# Designing a binder for ENY2, one swap at a time

The target is the transcription and mRNA export factor ENY2 from Coccomyxa; the sequence may be one domain of it.

Target sequence: MCHRLKQLLWDRLEECGWRDEVEAHAREIMLAEGNANLAVSDLVKALRPRGRAAVPDDVKAELLAKLRAEIVS

Starting binder sequence: ESEEEEEEELTETELESIILQLIDLLFDSMEIALKRARKRIKKSSGGSPSFTEKIVNIILKSGLSAVPYLFLNIQ

Modelled complex:
Amino acid sequence: MCHRLKQLLWDRLEECGWRDEVEAHAREIMLAEGNANLAVSDLVKALRPRGRAAVPDDVKAELLAKLRAEIVS
Amino acid sequence: ESEEEEEEELTETELESIILQLIDLLFDSMEIALKRARKRIKKSSGGSPSFTEKIVNIILKSGLSAVPYLFLNIQ
Repeated sequence: MCHRLKQLLWDRLEECGWRDEVEAHAREIMLAEGNANLAVSDLVKALRPRGRAAVPDDVKAELLAKLRAEIVS
Repeated sequence: ESEEEEEEELTETELESIILQLIDLLFDSMEIALKRARKRIKKSSGGSPSFTEKIVNIILKSGLSAVPYLFLNIQ
């Protein structure tokens, strides 16, 4: 597991507004529950599919290119 | 015309699986961060606080700010 790949992923997600998009979705879910005691694991389970879809394809391509470069070298 | 060697090539499917695992680790880190933030609010409010807009914003802002630390340093 490569710290450089993790850093690249996070930097690109922060630059493209992924963090704000996921936060907005999480807020929507939590407020819709109102006074319910929503488990964080259920919240994150709901966030995964939309958060995965929110990762831009060019970010995934950049990660793939970086991963290939690390393996070849 | 001779190129760098390459012995063992990962298939595109294997590389994509590694990328998906990184994204899943990100969500695992998010779960830890949000659990910690909620636990802090629960202790401060002396119980199970309602999910008011203020409390939700505090949990999300403080929890999500911790995600890079967890993601980069913890499995």

Every structure and every outcome described here is a computer prediction; nothing has been measured in a laboratory.

## K61D

What happens when K61, on the binder's second helix, becomes an aspartate, so that a positive charge turns negative? Predicted binding is unchanged, and K61 stays. The lysine forms a salt bridge with the target's E23 but also sits close to the target's R27, which carries the same charge. The aspartate loses the salt bridge and faces E23 as a like charge. Perhaps the loss is offset by relief near R27, so the charge here matters little overall.

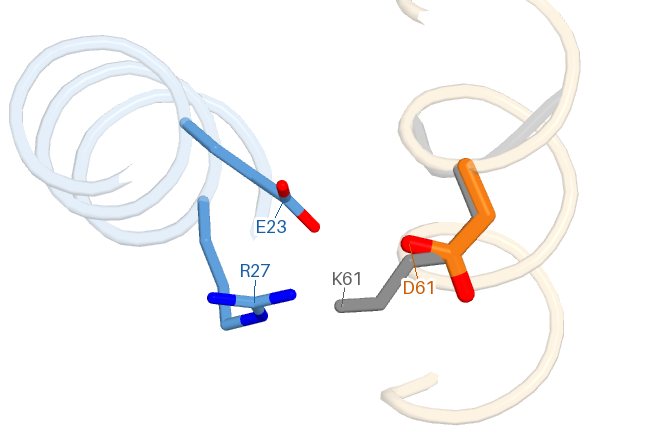
Close-up of K61D, with the old side chain in gray, the new one in orange and the target's E23 and R27 in blue. Only one of the repeated predictions is pictured each time, with dashes for its possible hydrogen bonds; some don't hold up in repeat predictions, and the text doesn't count them.

## Q75R

Q75 is the binder's last residue and has no steady contact with the target. Does an arginine there change anything? The swap is predicted to be neutral, so the best design so far keeps Q75. R75 does gain a hydrogen bond to the target's K6, but through its backbone, not its new side chain. The long, charged side chain probably finds no partner of its own, as K6 is also positive.

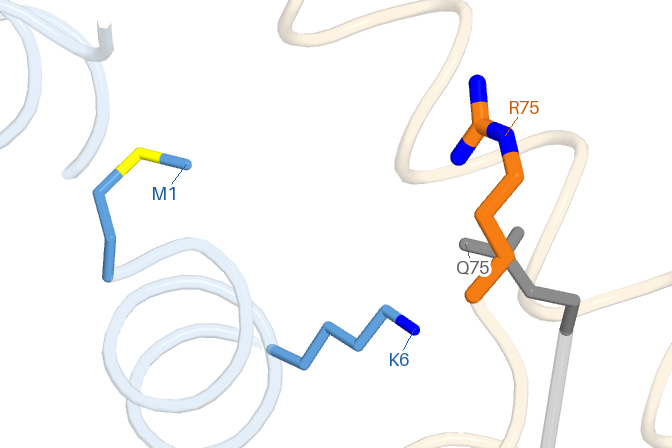
Close-up of Q75R, with the target's M1 and K6.

## E9G/Q75N

What if the chain end takes an asparagine instead, while E9, early in the first helix, becomes a glycine? Predicted binding is again unchanged, and neither swap is kept. Position 9 has no steady contact before or after, and N75 only grazes the target's K6. Both positions probably lie too far out on the edge for their side chains to count for much.

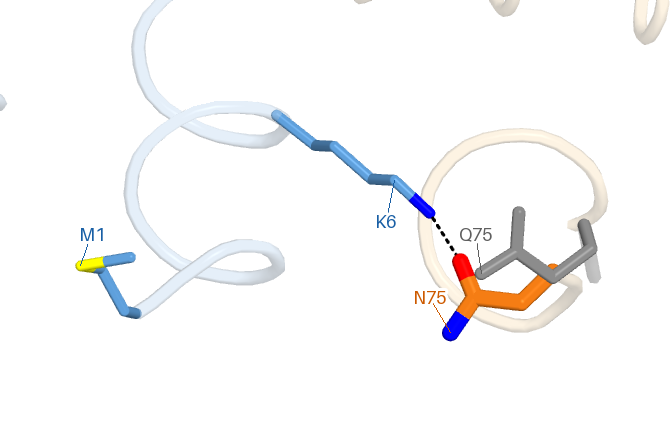
Close-up of Q75N, with the target's M1 and K6.

## E31M/L60F

This step changes both helices: E31 becomes a methionine and L60 a phenylalanine. How does the pair fare? It is inferior by the score, and the best design so far stays as it was. M31 keeps E31's contacts with the target's S41 and V44 and adds V40. F60 reaches V22 but gives up R27 and M30, which L60 covers along with E23 and A26. Nearby, F51 loses M30, V56 loses L31, and K61 loses its salt bridge with E23. The larger ring may crowd this area, though the step cannot separate the two swaps.

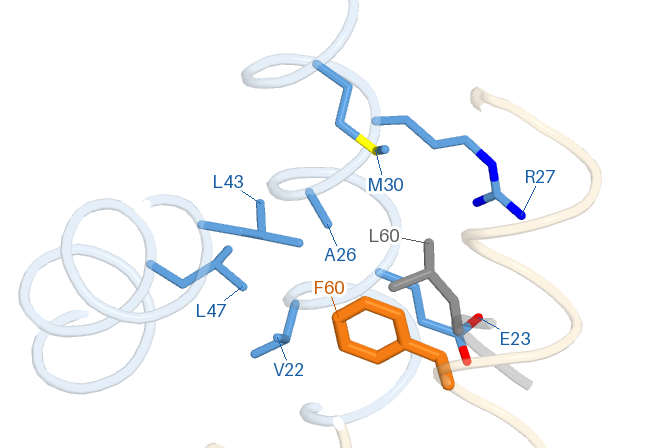
Close-up of L60F, with the target's V22, E23, A26, R27, M30, L43 and L47.

## L10F/L15E

Can the first helix take a phenylalanine for L10 and a charged glutamate for L15? The pair is predicted to be neutral and is not carried forward. F10 loses L10's contact with the target's I71, while E15 still lies against L64, L67 and R68, just as L15 does. A negative charge suits R68 but not the two leucines, which may be why little changes.

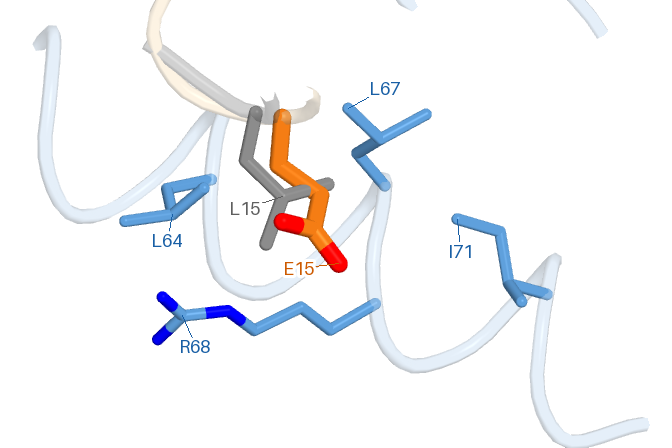
Close-up of L15E, with the target's L64, L67, R68 and I71.

## E16Q/L34I

Here E16 loses its charge by becoming a glutamine, and L34 becomes an isoleucine, a greasy side chain of the same size but a different shape. Does either matter? Together they leave predicted binding about where it was, and both are dropped. Q16 grazes the target's L64 just as E16 does. I34 sits more firmly on V40 and L43, but F51 loses its contact with M30. That gain and that loss may cancel out.

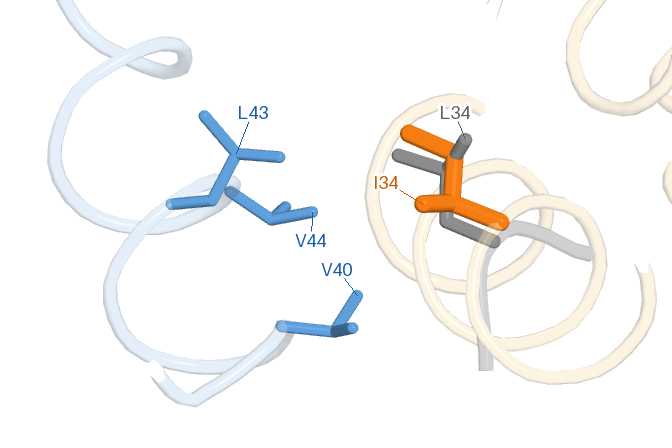
Close-up of L34I, with the target's V40, L43 and V44.

## I23V

What does trimming I23, on the first helix, to the slightly smaller valine do? Nothing clear: the score hardly moves, and I23 remains. The isoleucine rests on the target's V55, whereas the valine touches R52 instead. L20 also picks up R52, while F71 loses L9. Both side chains are nonpolar and close in size, which probably explains the small effect.

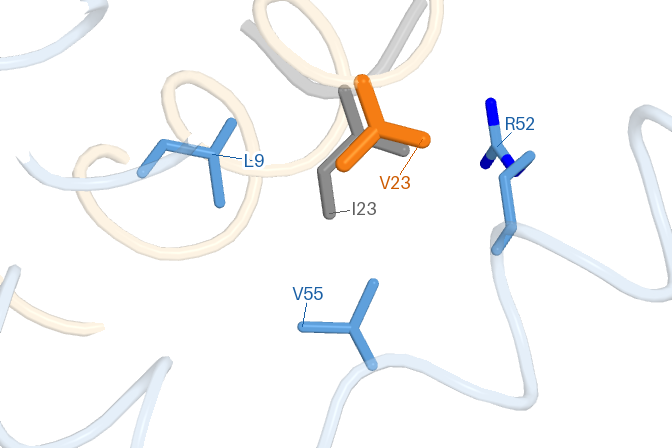
Close-up of I23V, with the target's L9, R52 and V55.

## S65A

S65, on the second helix, only brushes the target's R19. Is its hydroxyl group needed? Apparently not, since the swap to alanine is predicted to be neutral, and S65 stays in the best design so far. A65 brushes R19 in the same way. The hydroxyl makes no steady bond to the target in the starting design, so there is likely little to lose.

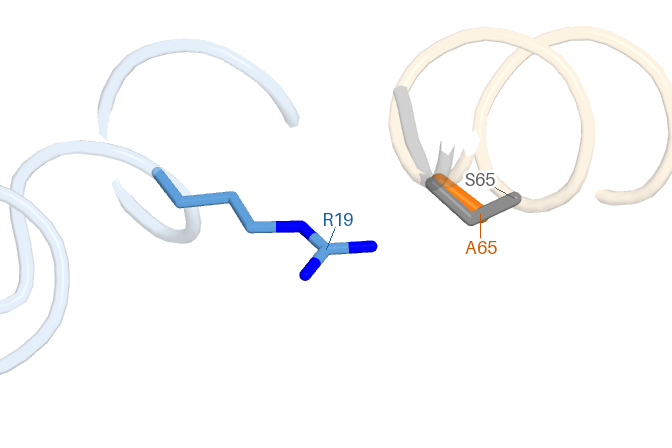
Close-up of S65A, with the target's R19.

## F51Y

F51 sits in the loop between the helices, against the target's M30. What does a tyrosine, the same ring with a hydroxyl added, do there? Predicted binding is improved, and Y51 is carried forward. It keeps M30 and also lies against G34, N35, A36 and L38, a loop stretch of the target that F51 does not steadily touch. The added polar group may suit this partly polar, exposed stretch better than a purely greasy ring.

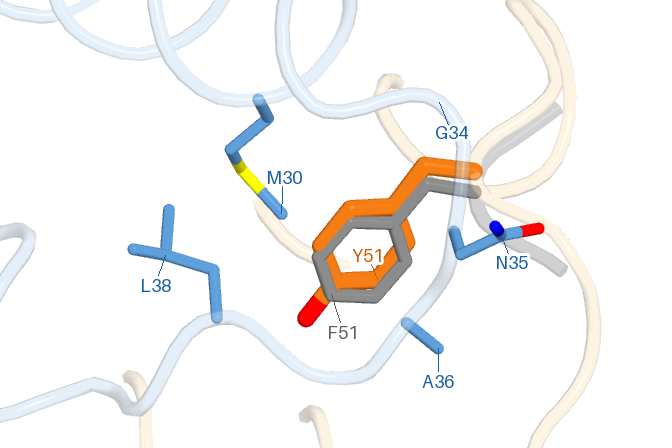
Close-up of F51Y, with the target's M30, G34, N35, A36 and L38.

## I19W

Would a much larger side chain help at I19, on the first helix? By prediction it neither helps nor hurts, and I19 is kept. W19 holds on to the target's L63, gives up L64, and adds L9, V55 and K60. Its neighbours shift too: E16 gains a salt bridge with K60, but I23 loses V55 and D24 loses its backbone hydrogen bond to R48. The bulk seems to bring new contacts at the expense of old ones.

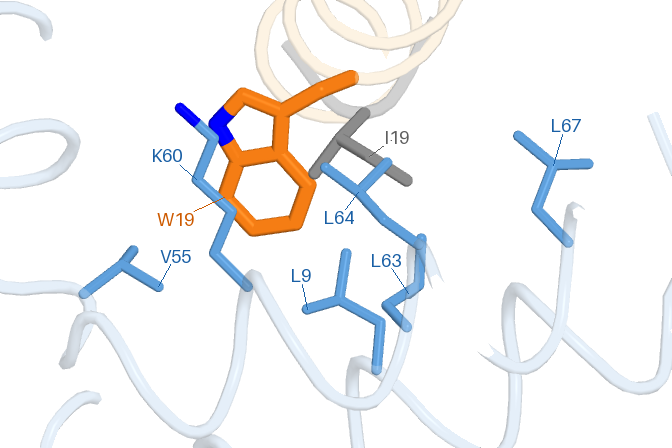
Close-up of I19W, with the target's L9, V55, K60, L63, L64 and L67.

## Y51W

If one aromatic ring sits at position 51, how does a larger one, tryptophan, compare with Y51? It is inferior by the score, so the tyrosine stays. W51 gains a hydrogen bond to the target's N35 and keeps M30 and G34, but it loses A36 and L38. The bigger ring probably fits this stretch less well, and the new bond does not make up for it.

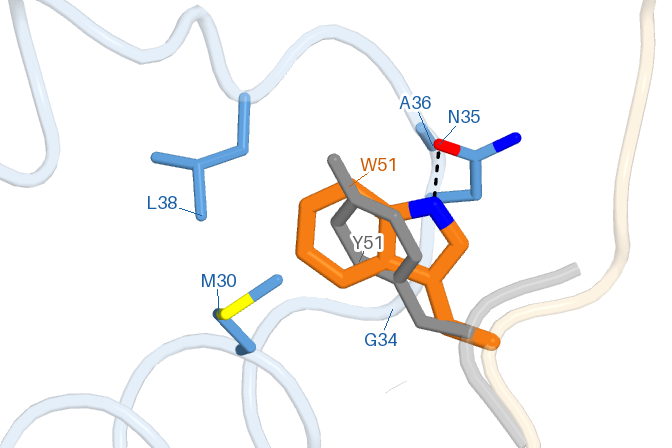
Close-up of Y51W, with the target's M30, G34, N35, A36 and L38.

## M30L/P49L

This step places leucines at M30, on the first helix, and at P49, in the loop. What comes of the two together? Predicted binding is unchanged, and neither is carried forward. L49 settles on the target's A36, which P49 only grazes. L30, however, just skims V22 and L47, where M30 rests on W18 and V22. A gain in the loop may be cancelled by a loss on the helix, but the step does not test them apart.

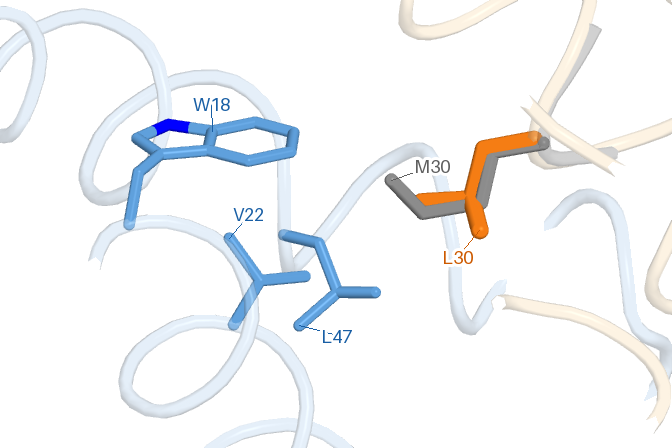
Close-up of M30L, with the target's W18, V22 and L47.

## L60I/L64Y

What if two leucines on the second helix change at once, L60 to an isoleucine and L64 to a tyrosine? The pair is predicted to be strongly deleterious, and both leucines stay. I60 keeps only the target's E23 and loses A26, R27 and M30. Y64 leaves E23 for W10 and R19, and L22 on the first helix loses L5 and K6. I60's poorer cover may be part of the cause, but the share of each swap is unknown.

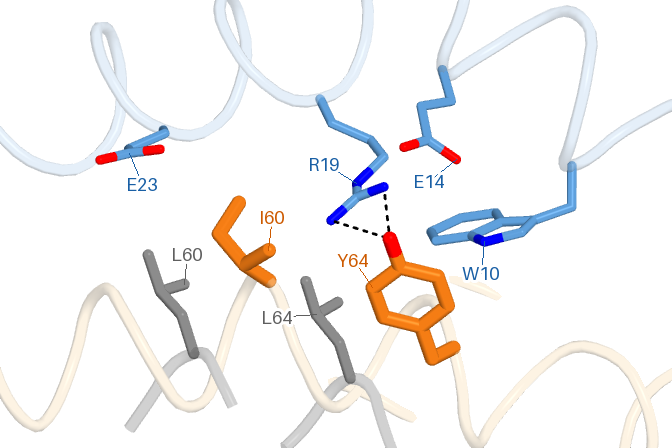
Close-up of L60I and L64Y, with the old binder laid onto the new pose and the target's W10, E14, R19 and E23.

## P49L/L72M

P49L returns, this time with L72, near the end of the second helix, changed to a methionine. Does this combination behave differently? It is superior by the score, and both swaps join the best design so far. L49 again lies on the target's A36. M72 keeps K6 and Q7 and adds side-chain contact with H3, while I74 gains a backbone hydrogen bond to K6. Methionine's longer, flexible chain may help it reach H3, though either swap could be behind the gain.

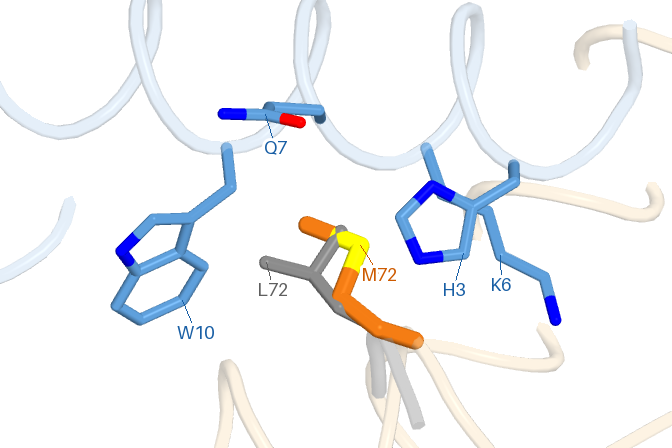
Close-up of L72M, with the target's H3, K6, Q7 and W10.

## L15I/F27L

Can the first helix do with less at two greasy positions, L15 as an isoleucine and F27 as a leucine? Predicted binding is unchanged, and the originals stay. I15 loses only the target's R68. L27 keeps W18 and R48 but gives up V44, L47 and G51. M30 moves onto V44 and L47, leaving W18, and this shift may fill much of the space the ring vacates.

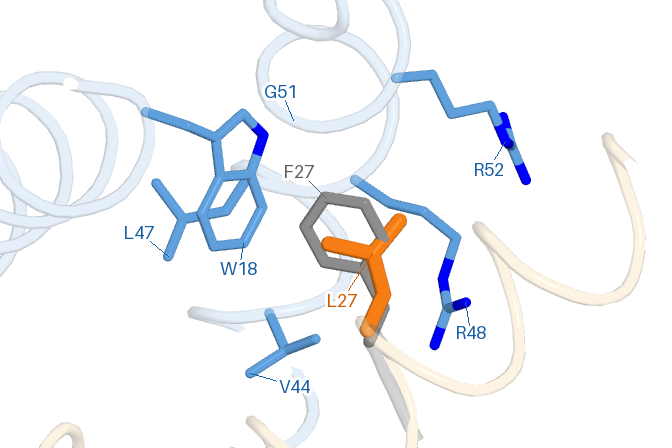
Close-up of F27L, with the target's W18, V44, L47, R48, G51 and R52.

## S50A/P68Q

What follows when S50, in the loop, becomes an alanine and P68, on the second helix, becomes a polar glutamine? Predicted binding is reduced, and both swaps are dropped. Q68 still lies on the target's W10 and even adds a hydrogen bond to it. Elsewhere, L49 and Y51 both lose A36, and F71 loses L9. The lost loop contacts may outweigh the new bond, but which swap disturbs them is not clear.

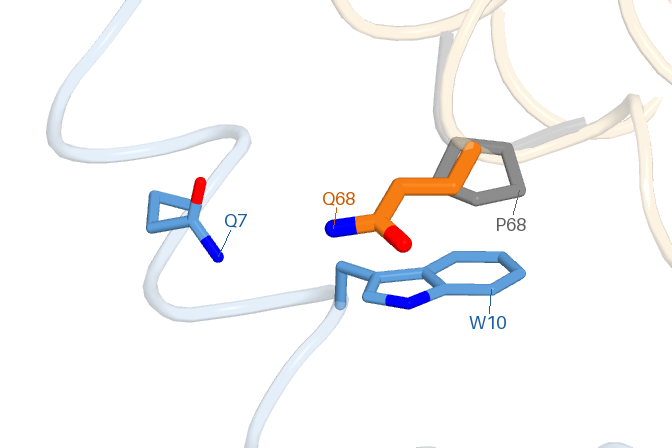
Close-up of P68Q, with the target's Q7 and W10.

## L20D/L64F

Finally, L20 on the first helix becomes an aspartate and L64 on the second a phenylalanine. How does this pair do? It is predicted to be beneficial, and both swaps are kept. L20 only grazes the target's R52, while D20 forms a salt bridge with it, as opposite charges can. F64 keeps E23 and adds R19 and V22, so its broad ring covers more of the target. Both changes look favorable, but their shares cannot be told apart.

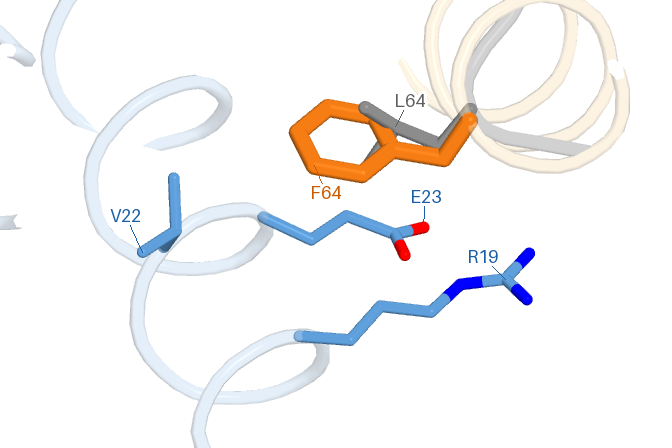
Close-up of L64F, with the target's R19, V22 and E23.

## The final design

Which design ends up on top? It is the one from this last step, carrying L20D, P49L, F51Y, L64F and L72M, and its predicted binding is far better than that of the starting design.

Final binder sequence: ESEEEEEEELTETELESIIDQLIDLLFDSMEIALKRARKRIKKSSGGSLSYTEKIVNIILKSGFSAVPYLFMNIQ

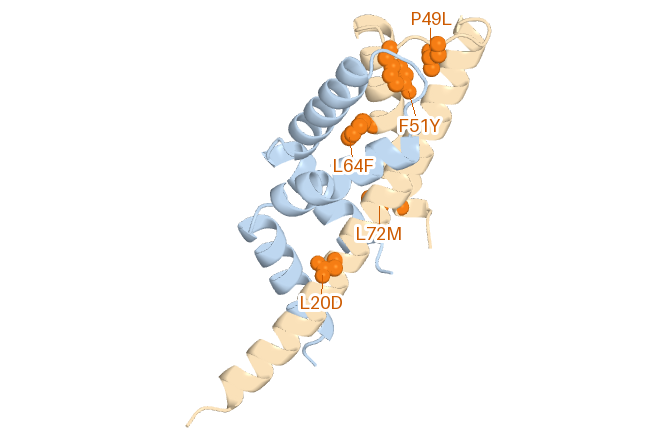
The whole final complex, with the target in pale blue, the binder in pale orange, and the side chains that differ from the start as orange spheres.

## What does this target want from a binder?

The predictions favor two helices with a greasy core and well-placed negative charge. On the first helix, L26, F27 and M30 meet the target's W18, and D20, D24 and D28 pair with its R48 and R52. Of these acids only D20 was tested, alongside L64F. F27 tolerates a leucine when L15I comes with it.

In the loop, position 51 favors tyrosine over both phenylalanine and tryptophan. Leucine at 49 covers A36, but it came with a gain only beside L72M, not beside M30L.

On the second helix, L60 looks worth keeping, since phenylalanine and isoleucine there both came with losses, each with a partner swap. Position 64 seems to suit phenylalanine, seen only with L20D, while tyrosine fell in a step that also changed L60. P68 rests on W10, and the one step that replaced it lost ground, with S50A also present.

What to avoid, then? Extra bulk that costs existing contacts, and new hydrogen bonds bought by giving up good cover. Positions 61, 65 and 75 appear to matter little and leave room for other needs.